The surface this binder covers is made of two helices and a loop, on a polymerase beta nucleotidyltransferase domain-containing protein from Gammaproteobacteria. The binder is a nanobody, whose three variable loops are called CDR1, CDR2 and CDR3.

The target sequence: MKEMIPERVKTIVKVISTEFNHRFQGKANLIWFGSWIKGNAYPQSDIDLAIEYNEELNSQDLTHFRNWLDDFPTLYRIDLVDMKSASDLLKQEIKRYGQRL

The starting nanobody: QVQLQESGGGLVQAGGSLRLSCAKSGRIFIYLNVGWFRQAPGKEREFVAAINSNGDKTNYADSVKGRFTILRDKGMNTAYLQMNSLEPEDTAVYYCAASADDIAENTEKPFWGQGTQVTVSS

Co-folded model of the target and the binder:
């Protein structure tokens, strides 16, 4: 049975991950997790993303990316989780189900 | 802040043509759906035309079908509205909009241009 992630959602995630990788290539990874990945999303479910660090990021650069993401032109709510501050349960959820972008 | 750059507006006689351009620097524009809206004085902003990111699906308001064509050039990060057979009723400020969502439905949070005046004299 084919997974039913809308092309619109796939496009949004692709654009965001492309911009993230341009700004932080090699220093961090973006992970897609949550209901879309688990297959239990509603059509307007949030898009849940997490930052996995390979090294410490410049805090200004991270703030600039968060501002860019906040202004991204979509009605979907996009949650960006910092893995360093996430609870152990959330880290395990992301590790178990997440898809590195 | 304004994130789209519009150009091509101006004054034209009825029956004439204009071509509007909408551009954005950077790497994300090619992934966005693009549309045009217009607003005449004292009227609500109305949808004119939209084209999806792939360039293969277009949508037009009934009032412009057959006269206007929306196009995009992926290599130039640019979208165009070719307006032919212009009528005085087409006089308005034309706004470019871009969004990852369906452009006709996402009027709340798209990128917008500042608008370009189109004036059609009789």

Residues are numbered sequentially along each chain, not by an antibody scheme. On the target, one helix presents R8, I12, V15, T18, E19, H22 and R23, the other presents W68 and D71, and the loop runs from F72 to Y76. Every structure and binding effect here comes from computation, with nothing measured. All substitutions are in the binder, and each mutant is built on and compared with the best design so far, called the reference.

The starting nanobody has no dependable modelled position on the target, so N33 in CDR1 has no partner we can name. Does the N33D mutant hold on to the target more tightly? Seemingly yes, and by a large predicted margin. The binder settles into place, with D33 forming a salt bridge to the target's R8. Aspartate is nearly the same shape as asparagine, so the added negative charge is probably what anchors it. This mutant becomes the reference.

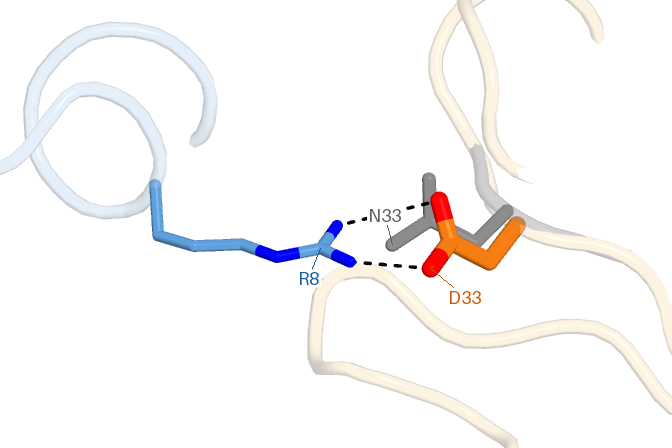
N33D beside the target's R8, with the old side chain in gray, the new one in orange and target residues in blue. These views use one predicted model apiece and draw its polar contacts as dashes; the text goes by what most predictions agree on, which may be fewer bonds.

Also in CDR1, R27 makes a salt bridge with the target's E19 and both touches and hydrogen-bonds to H22, while I28 rests against V15, W68 and F72. Could R27K with I28P boost affinity? No, the pair is predicted to reduce it sharply. The binder can no longer be placed reliably. Lysine keeps the charge but lacks arginine's flat hydrogen-bonding tip, and proline constrains the backbone, so either could be responsible.

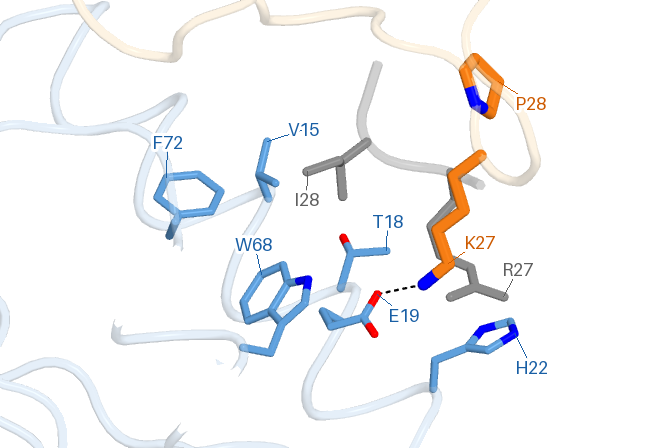
R27K and I28P with the target's V15, T18, E19, H22, W68 and F72.

Over in CDR3, K109 hydrogen-bonds to the backbone of the target's D70. Would K109Q make this binder worse or better? Much worse, the prediction says. Q109 only grazes L75, and the binder shifts: S99 loses its hydrogen bond to the target's P73 backbone and N106 leaves L75. New contacts from binder Q1 to D71, I28 to P73 and D102 to R8 do not compensate. A positive charge may be useful here, near the target's acidic D70 and D71.

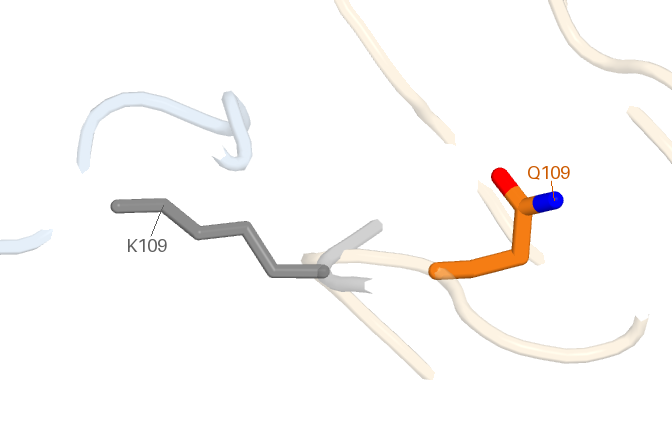
K109Q, with the old binder laid onto the new pose and no target residue close enough to draw.

While R27 holds the target's E19 and H22, two CDR3 residues work on its loop. D101 touches T74 and hydrogen-bonds to it and to the L75 backbone, and N106 leans on L75. Does a mutant with R27Y, D101T and N106K grip more tightly? Seemingly not; its predicted grip loosens greatly. No convincing complex emerges. Losing the salt bridge at 27 or the carboxylate at 101 could explain this, but the substitutions cannot be separated.

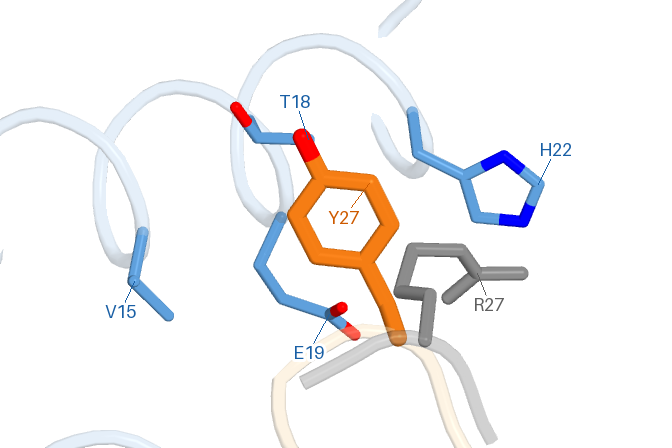
R27Y laid onto the earlier design's pose, with the target's V15, T18, E19 and H22.

Back at K109, with its hydrogen bond to the target's D70 backbone, could K109R boost affinity? No, predicted binding stays about level. Arginine hydrogen-bonds to the backbone at D70, F72 and T74 and lies against L75, yet the richer contacts bring no advantage. Set beside the glutamine result, this suggests that keeping the positive charge matters more than adding bonds. The reference keeps its lysine.

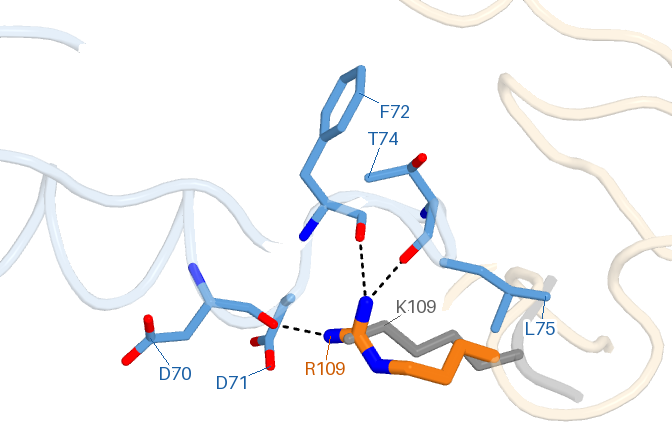
K109R with the target's D70, D71, F72, T74 and L75.

A98, at the base of CDR3, only brushes the target's P73. Would A98E make the binder worse or better? Far worse, by prediction. The model cannot settle on a bound arrangement. So light a contact hardly explains the loss, but residues here usually help support the nanobody's own loops, and a long, charged glutamate may not fit.

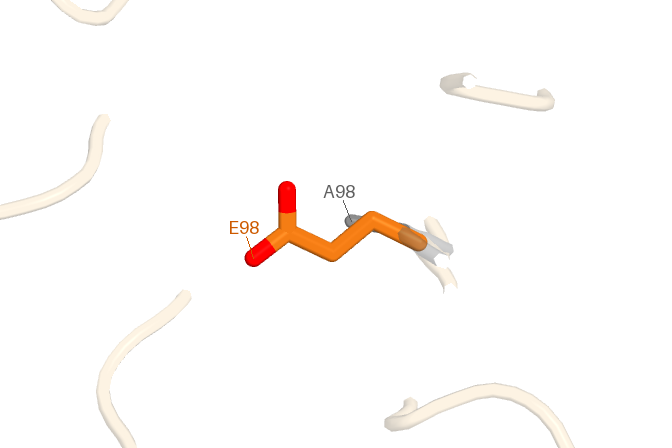
A98E laid onto the earlier design's pose, with no target residue close enough to draw.

Binder D101 hydrogen-bonds to the target's T74 and to the backbone of L75. Does the D101M mutant hold on more tightly? Seemingly not; the modelled grip is far weaker. The binder has no well-defined place on the target. Methionine is oily and a poor hydrogen-bond partner, so it probably cannot stand in for a carboxylate along the polar edge of this loop.

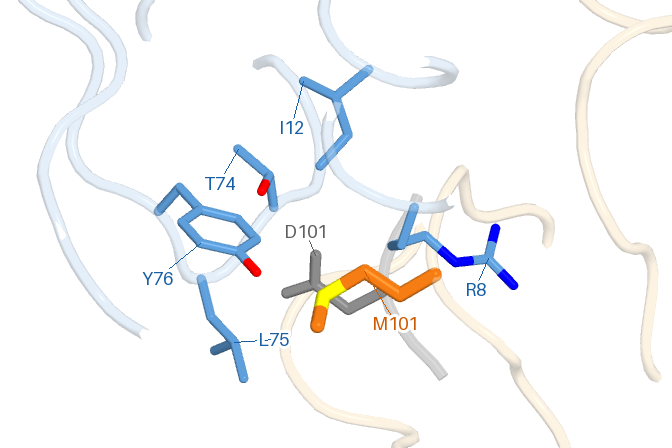
D101M with the target's R8, I12, T74, L75 and Y76.

Next door, binder D102 makes only glancing contact with the target's R8. Could D102T boost affinity? No, it is expected to reduce it, though less drastically. Threonine grazes R8 too, while binder Y31 picks up the target's T11 and R27 loses its hydrogen bond to H22. Opposite charges attract without close contact, so D102 may be helping more than its light touch suggests.

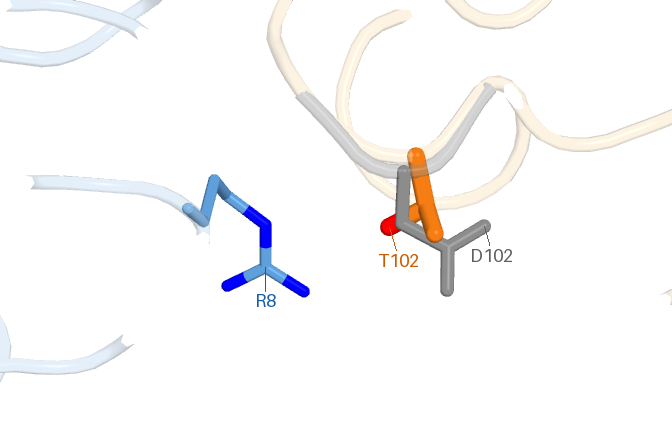
D102T beside the target's R8.

N54 in CDR2 has no lasting contact with the target, and P110 in CDR3 just skims the target's P73. Would N54S with P110A make the binder worse or better? Better, according to the prediction. The new residues touch no more than the old ones, but binder K109 now lies along P73, T74 and L75. Removing the neighbouring proline may let it settle there, although a contribution from N54S cannot be excluded. Both substitutions join the reference.

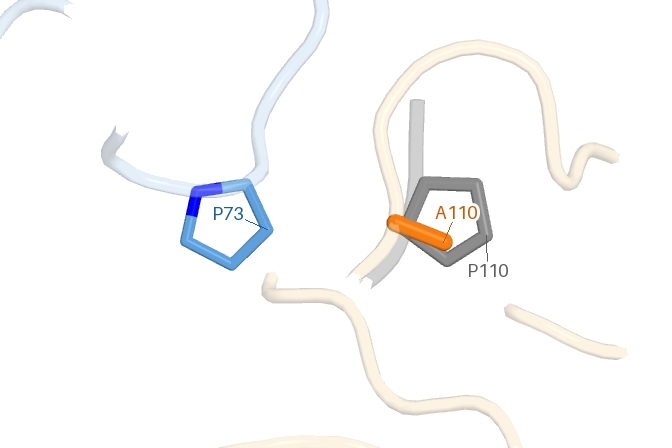
P110A beside the target's P73.

K109 now rests on the target's P73, T74 and L75 as well as bonding to the D70 backbone. In this setting, does the K109Q mutant hold on more tightly? Seemingly not; the predicted loss is again large. Glutamine keeps the contacts along the loop but gives up the hydrogen bond and the charge. Covering this patch appears not to be enough, and charge remains the simplest distinction between glutamine and the tolerated lysine and arginine.

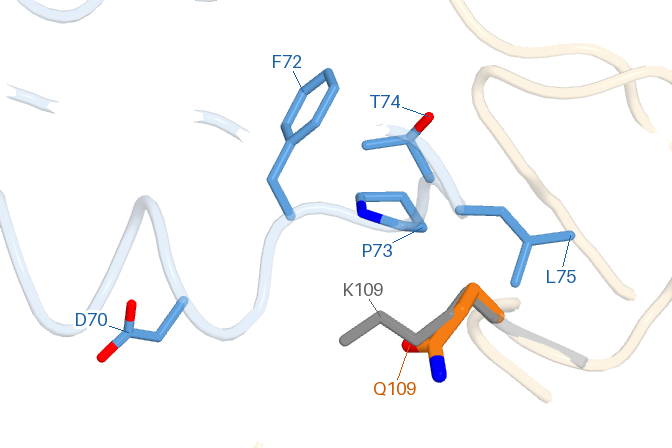
K109Q with the target's D70, F72, P73, T74 and L75.

Binder I28 sits against the target's V15, W68 and F72. In CDR3, A104 has no steady partner and F111 rests on P73. Could I28M, A104P and F111H together boost affinity? Yes, the model expects them to. M28 trades V15 for D71 and P73 while keeping W68 and F72. H111 still touches P73 and now meets D71, hydrogen-bonding to its side chain and backbone, while P104 stays clear of the target.

Elsewhere, binder Y31 gains contact with T18 and E19, including a hydrogen bond to E19. A100 leaves I12 and K109 loses its bond to D70, so that bond looks dispensable. A flexible methionine and a polar ring plausibly suit this partly oily, partly acidic patch, but no substitution can take sole credit. All three are carried forward.

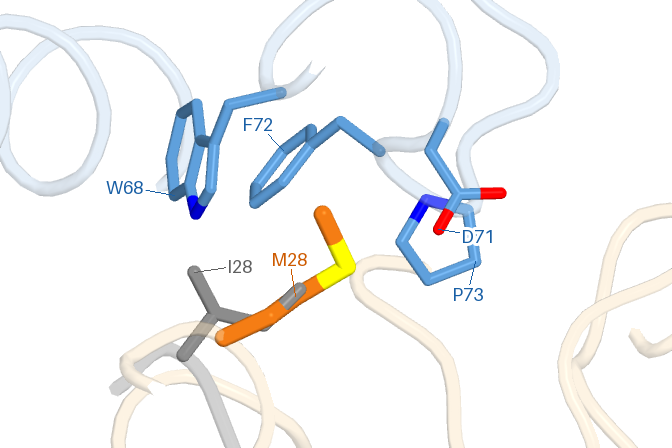
I28M, with the old binder laid onto the new pose, near the target's W68, D71, F72 and P73.

I30 in CDR1 makes no persistent contact with the target. Would I30S make the binder worse or better? Better, in the model's estimate. The contacts do not explain why: serine finds no partner either, binder M28 leaves P73, and R27 sits less snugly against E19 and nearer the like-charged R23. Perhaps a small polar residue suits the shape of CDR1 better. S30 enters the reference.

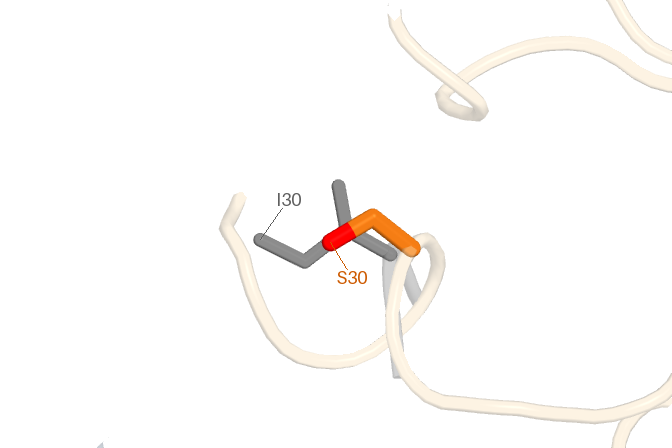
I30S, with no target residue close enough to draw.

Binder Y31 spans the target's V15, T18, E19 and W68 and hydrogen-bonds to E19, while D33 pairs with R8. A100 touches F72 and uses its backbone to bond with R8 and the P73 backbone. Does a mutant with Y31N, D33T and A100G hold on more tightly? Seemingly not; predicted binding falls steeply. The binder loses its defined position. The earlier gain from N33D makes the missing charge a suspect, though losing the aromatic ring or loosening CDR3 with glycine could also hurt.

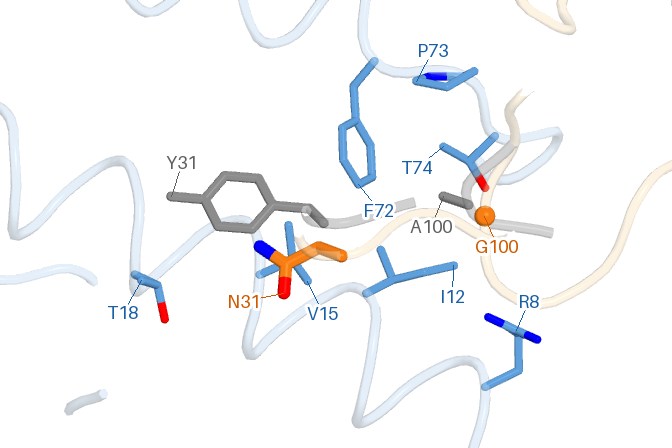
Y31N and A100G laid onto the earlier design's pose, with the target's R8, I12, V15, T18, F72, P73 and T74.

D101 lies against the target's T74 and L75, hydrogen-bonding to the former and to the backbone of the latter. Could the conservative D101N boost affinity? No, a large drop is predicted. Asparagine merely brushes R8, P73, T74 and L75. Binder A100 gains contact with T74, but K109 loses it, and S99 loses its bond to the P73 backbone. With size almost unchanged, the position seems to need the carboxylate itself, a charged and strong hydrogen-bond acceptor.

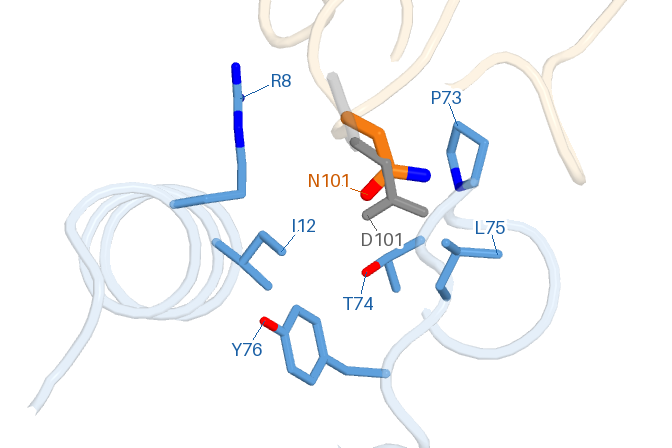
D101N with the target's R8, I12, P73, T74, L75 and Y76.

A98 still has only a faint contact with the target's P73. Would A98R make the binder worse or better? Much worse, as modelled. No trustworthy complex forms. Since glutamate and arginine both fare badly, the sign of the charge is unlikely to be the issue, and the site probably has no room for a long, charged side chain.

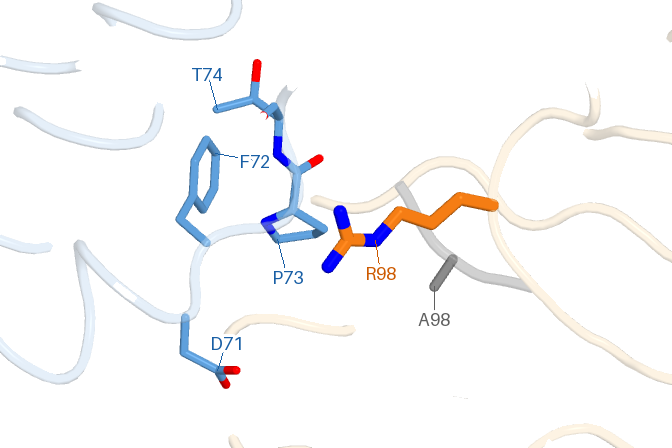
A98R laid onto the earlier design's pose, with the target's D71, F72, P73 and T74.

With A98 at the fringe of the target's P73 and D101 bonded to T74 and L75, does a mutant carrying A98M and D101F grip more tightly? Seemingly not; the computed grip is much looser. The binder's placement becomes uncertain. This fits a need for smallness at 98 and a carboxylate at 101, but either substitution could account for the whole loss.

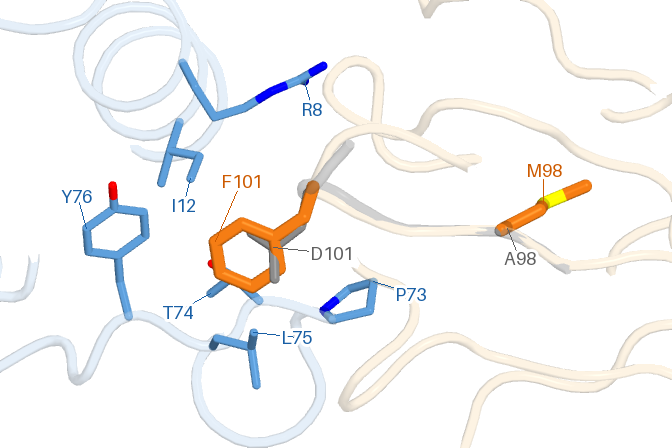
D101F and A98M laid onto the earlier design's pose, with the target's R8, I12, P73, T74, L75 and Y76.

Binder R27 engages the target's E19 and H22, close to R23, and Y31 covers V15, T18, E19 and W68. Could R27G with Y31R boost affinity? No, the pair is predicted to cut it severely. The model finds no clear docking position. Glycine removes the side chain at 27, and arginine may be a poor match for the oily V15 and W68. An arginine at 31 apparently cannot make up for the two residues lost.

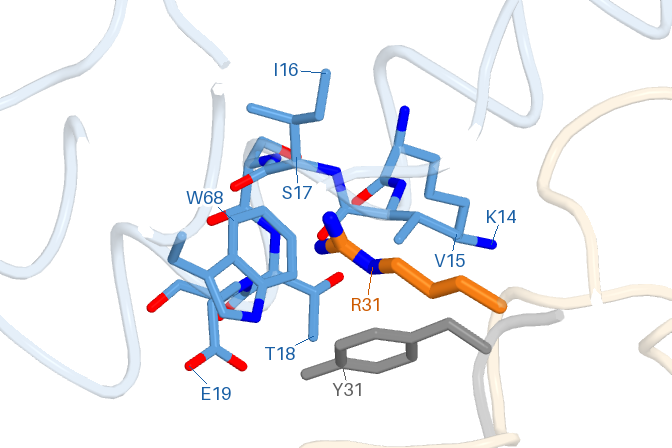
Y31R laid onto the earlier design's pose, with the target's V15, T18, E19 and W68 among the residues drawn.

L32 in CDR1 presses against the target's P73. Would L32I make the binder worse or better? Far worse, the computation suggests. The binder no longer docks in a reliable way. The two side chains are equally large and similarly oily, but isoleucine branches closer to the backbone, which may spoil the fit to P73 or distort CDR1 beside D33.

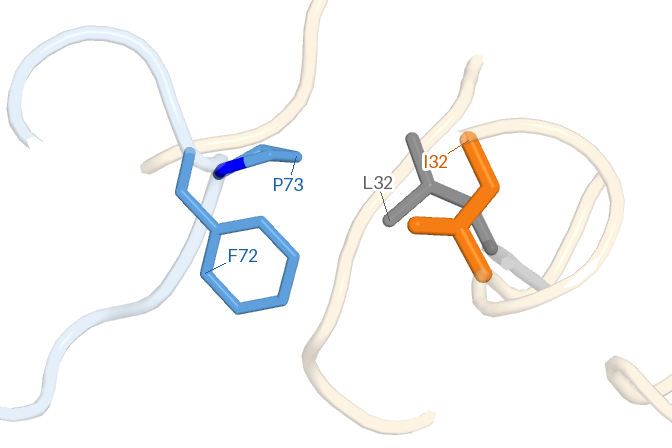
L32I laid onto the earlier design's pose, with the target's F72 and P73.

In the reference, D101 is hydrogen-bonded to the target's T74 and L75 backbone. Does the D101Y mutant hold on more tightly? Seemingly not; its predicted grip weakens greatly. No credible bound position remains. Tyrosine can hydrogen-bond, but its hydroxyl is uncharged and sits at the far end of a bulky ring. As with methionine and asparagine, the likely problem is the missing compact carboxylate.

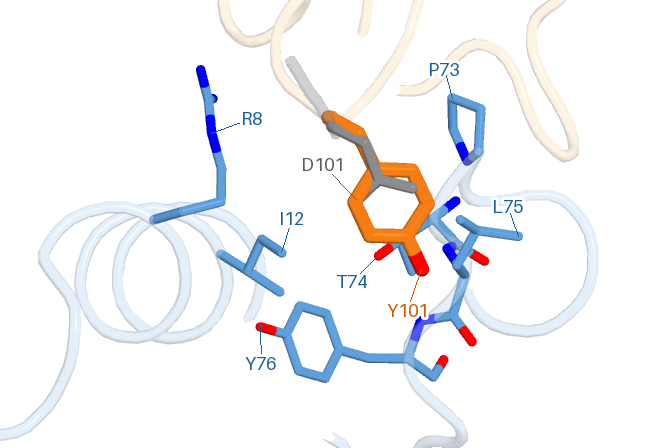
D101Y laid onto the earlier design's pose, with the target's R8, I12, P73, T74, L75 and Y76.

The best design overall is the reference established by I30S, which carries I28M, I30S, N33D, N54S, A104P, P110A and F111H. It is predicted to bind far better than the starting nanobody, with a confidently modelled interface.

Its sequence: QVQLQESGGGLVQAGGSLRLSCAKSGRMFSYLDVGWFRQAPGKEREFVAAINSSGDKTNYADSVKGRFTILRDKGMNTAYLQMNSLEPEDTAVYYCAASADDIPENTEKAHWGQGTQVTVSS

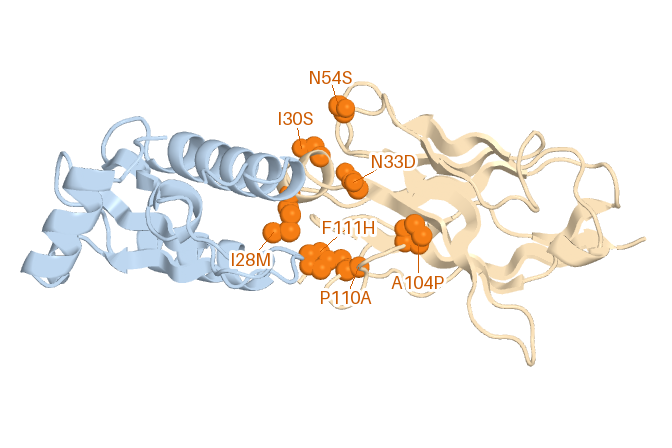
The whole final complex, with the target in pale blue, the binder in pale orange and side chains that differ from the start as orange spheres.

On the target's first helix, the predictions favor acidic partners for R8, supplied by binder D33 and D102, which both form salt bridges in the final model. Further along, R27 meets E19 and H22, Y31 lays an aromatic ring across V15, T18, E19 and W68, and M28 offers a hydrophobic side chain to W68 and F72. These three positions are only ever changed alongside others, so their individual worth is less certain.

Along the target's loop, the predictions favor aspartate at binder position 101 for T74 and the L75 backbone, leucine at 32 against P73, and lysine or arginine at 109. Binder S99 and A100 hydrogen-bond to the P73 backbone, N106 and E108 flank L75, and H111 gives D71 a polar partner. Serine is preferred to isoleucine at 30, though it has no steady contact with the target.

The changes they disfavor are removing the charge at 33, 101, 102 or 109, putting a long side chain at 98, and moving the branch point at 32. Even close chemical relatives can be costly on this surface, where the modelled binding seems to depend on well-placed charges and a precise fit around P73.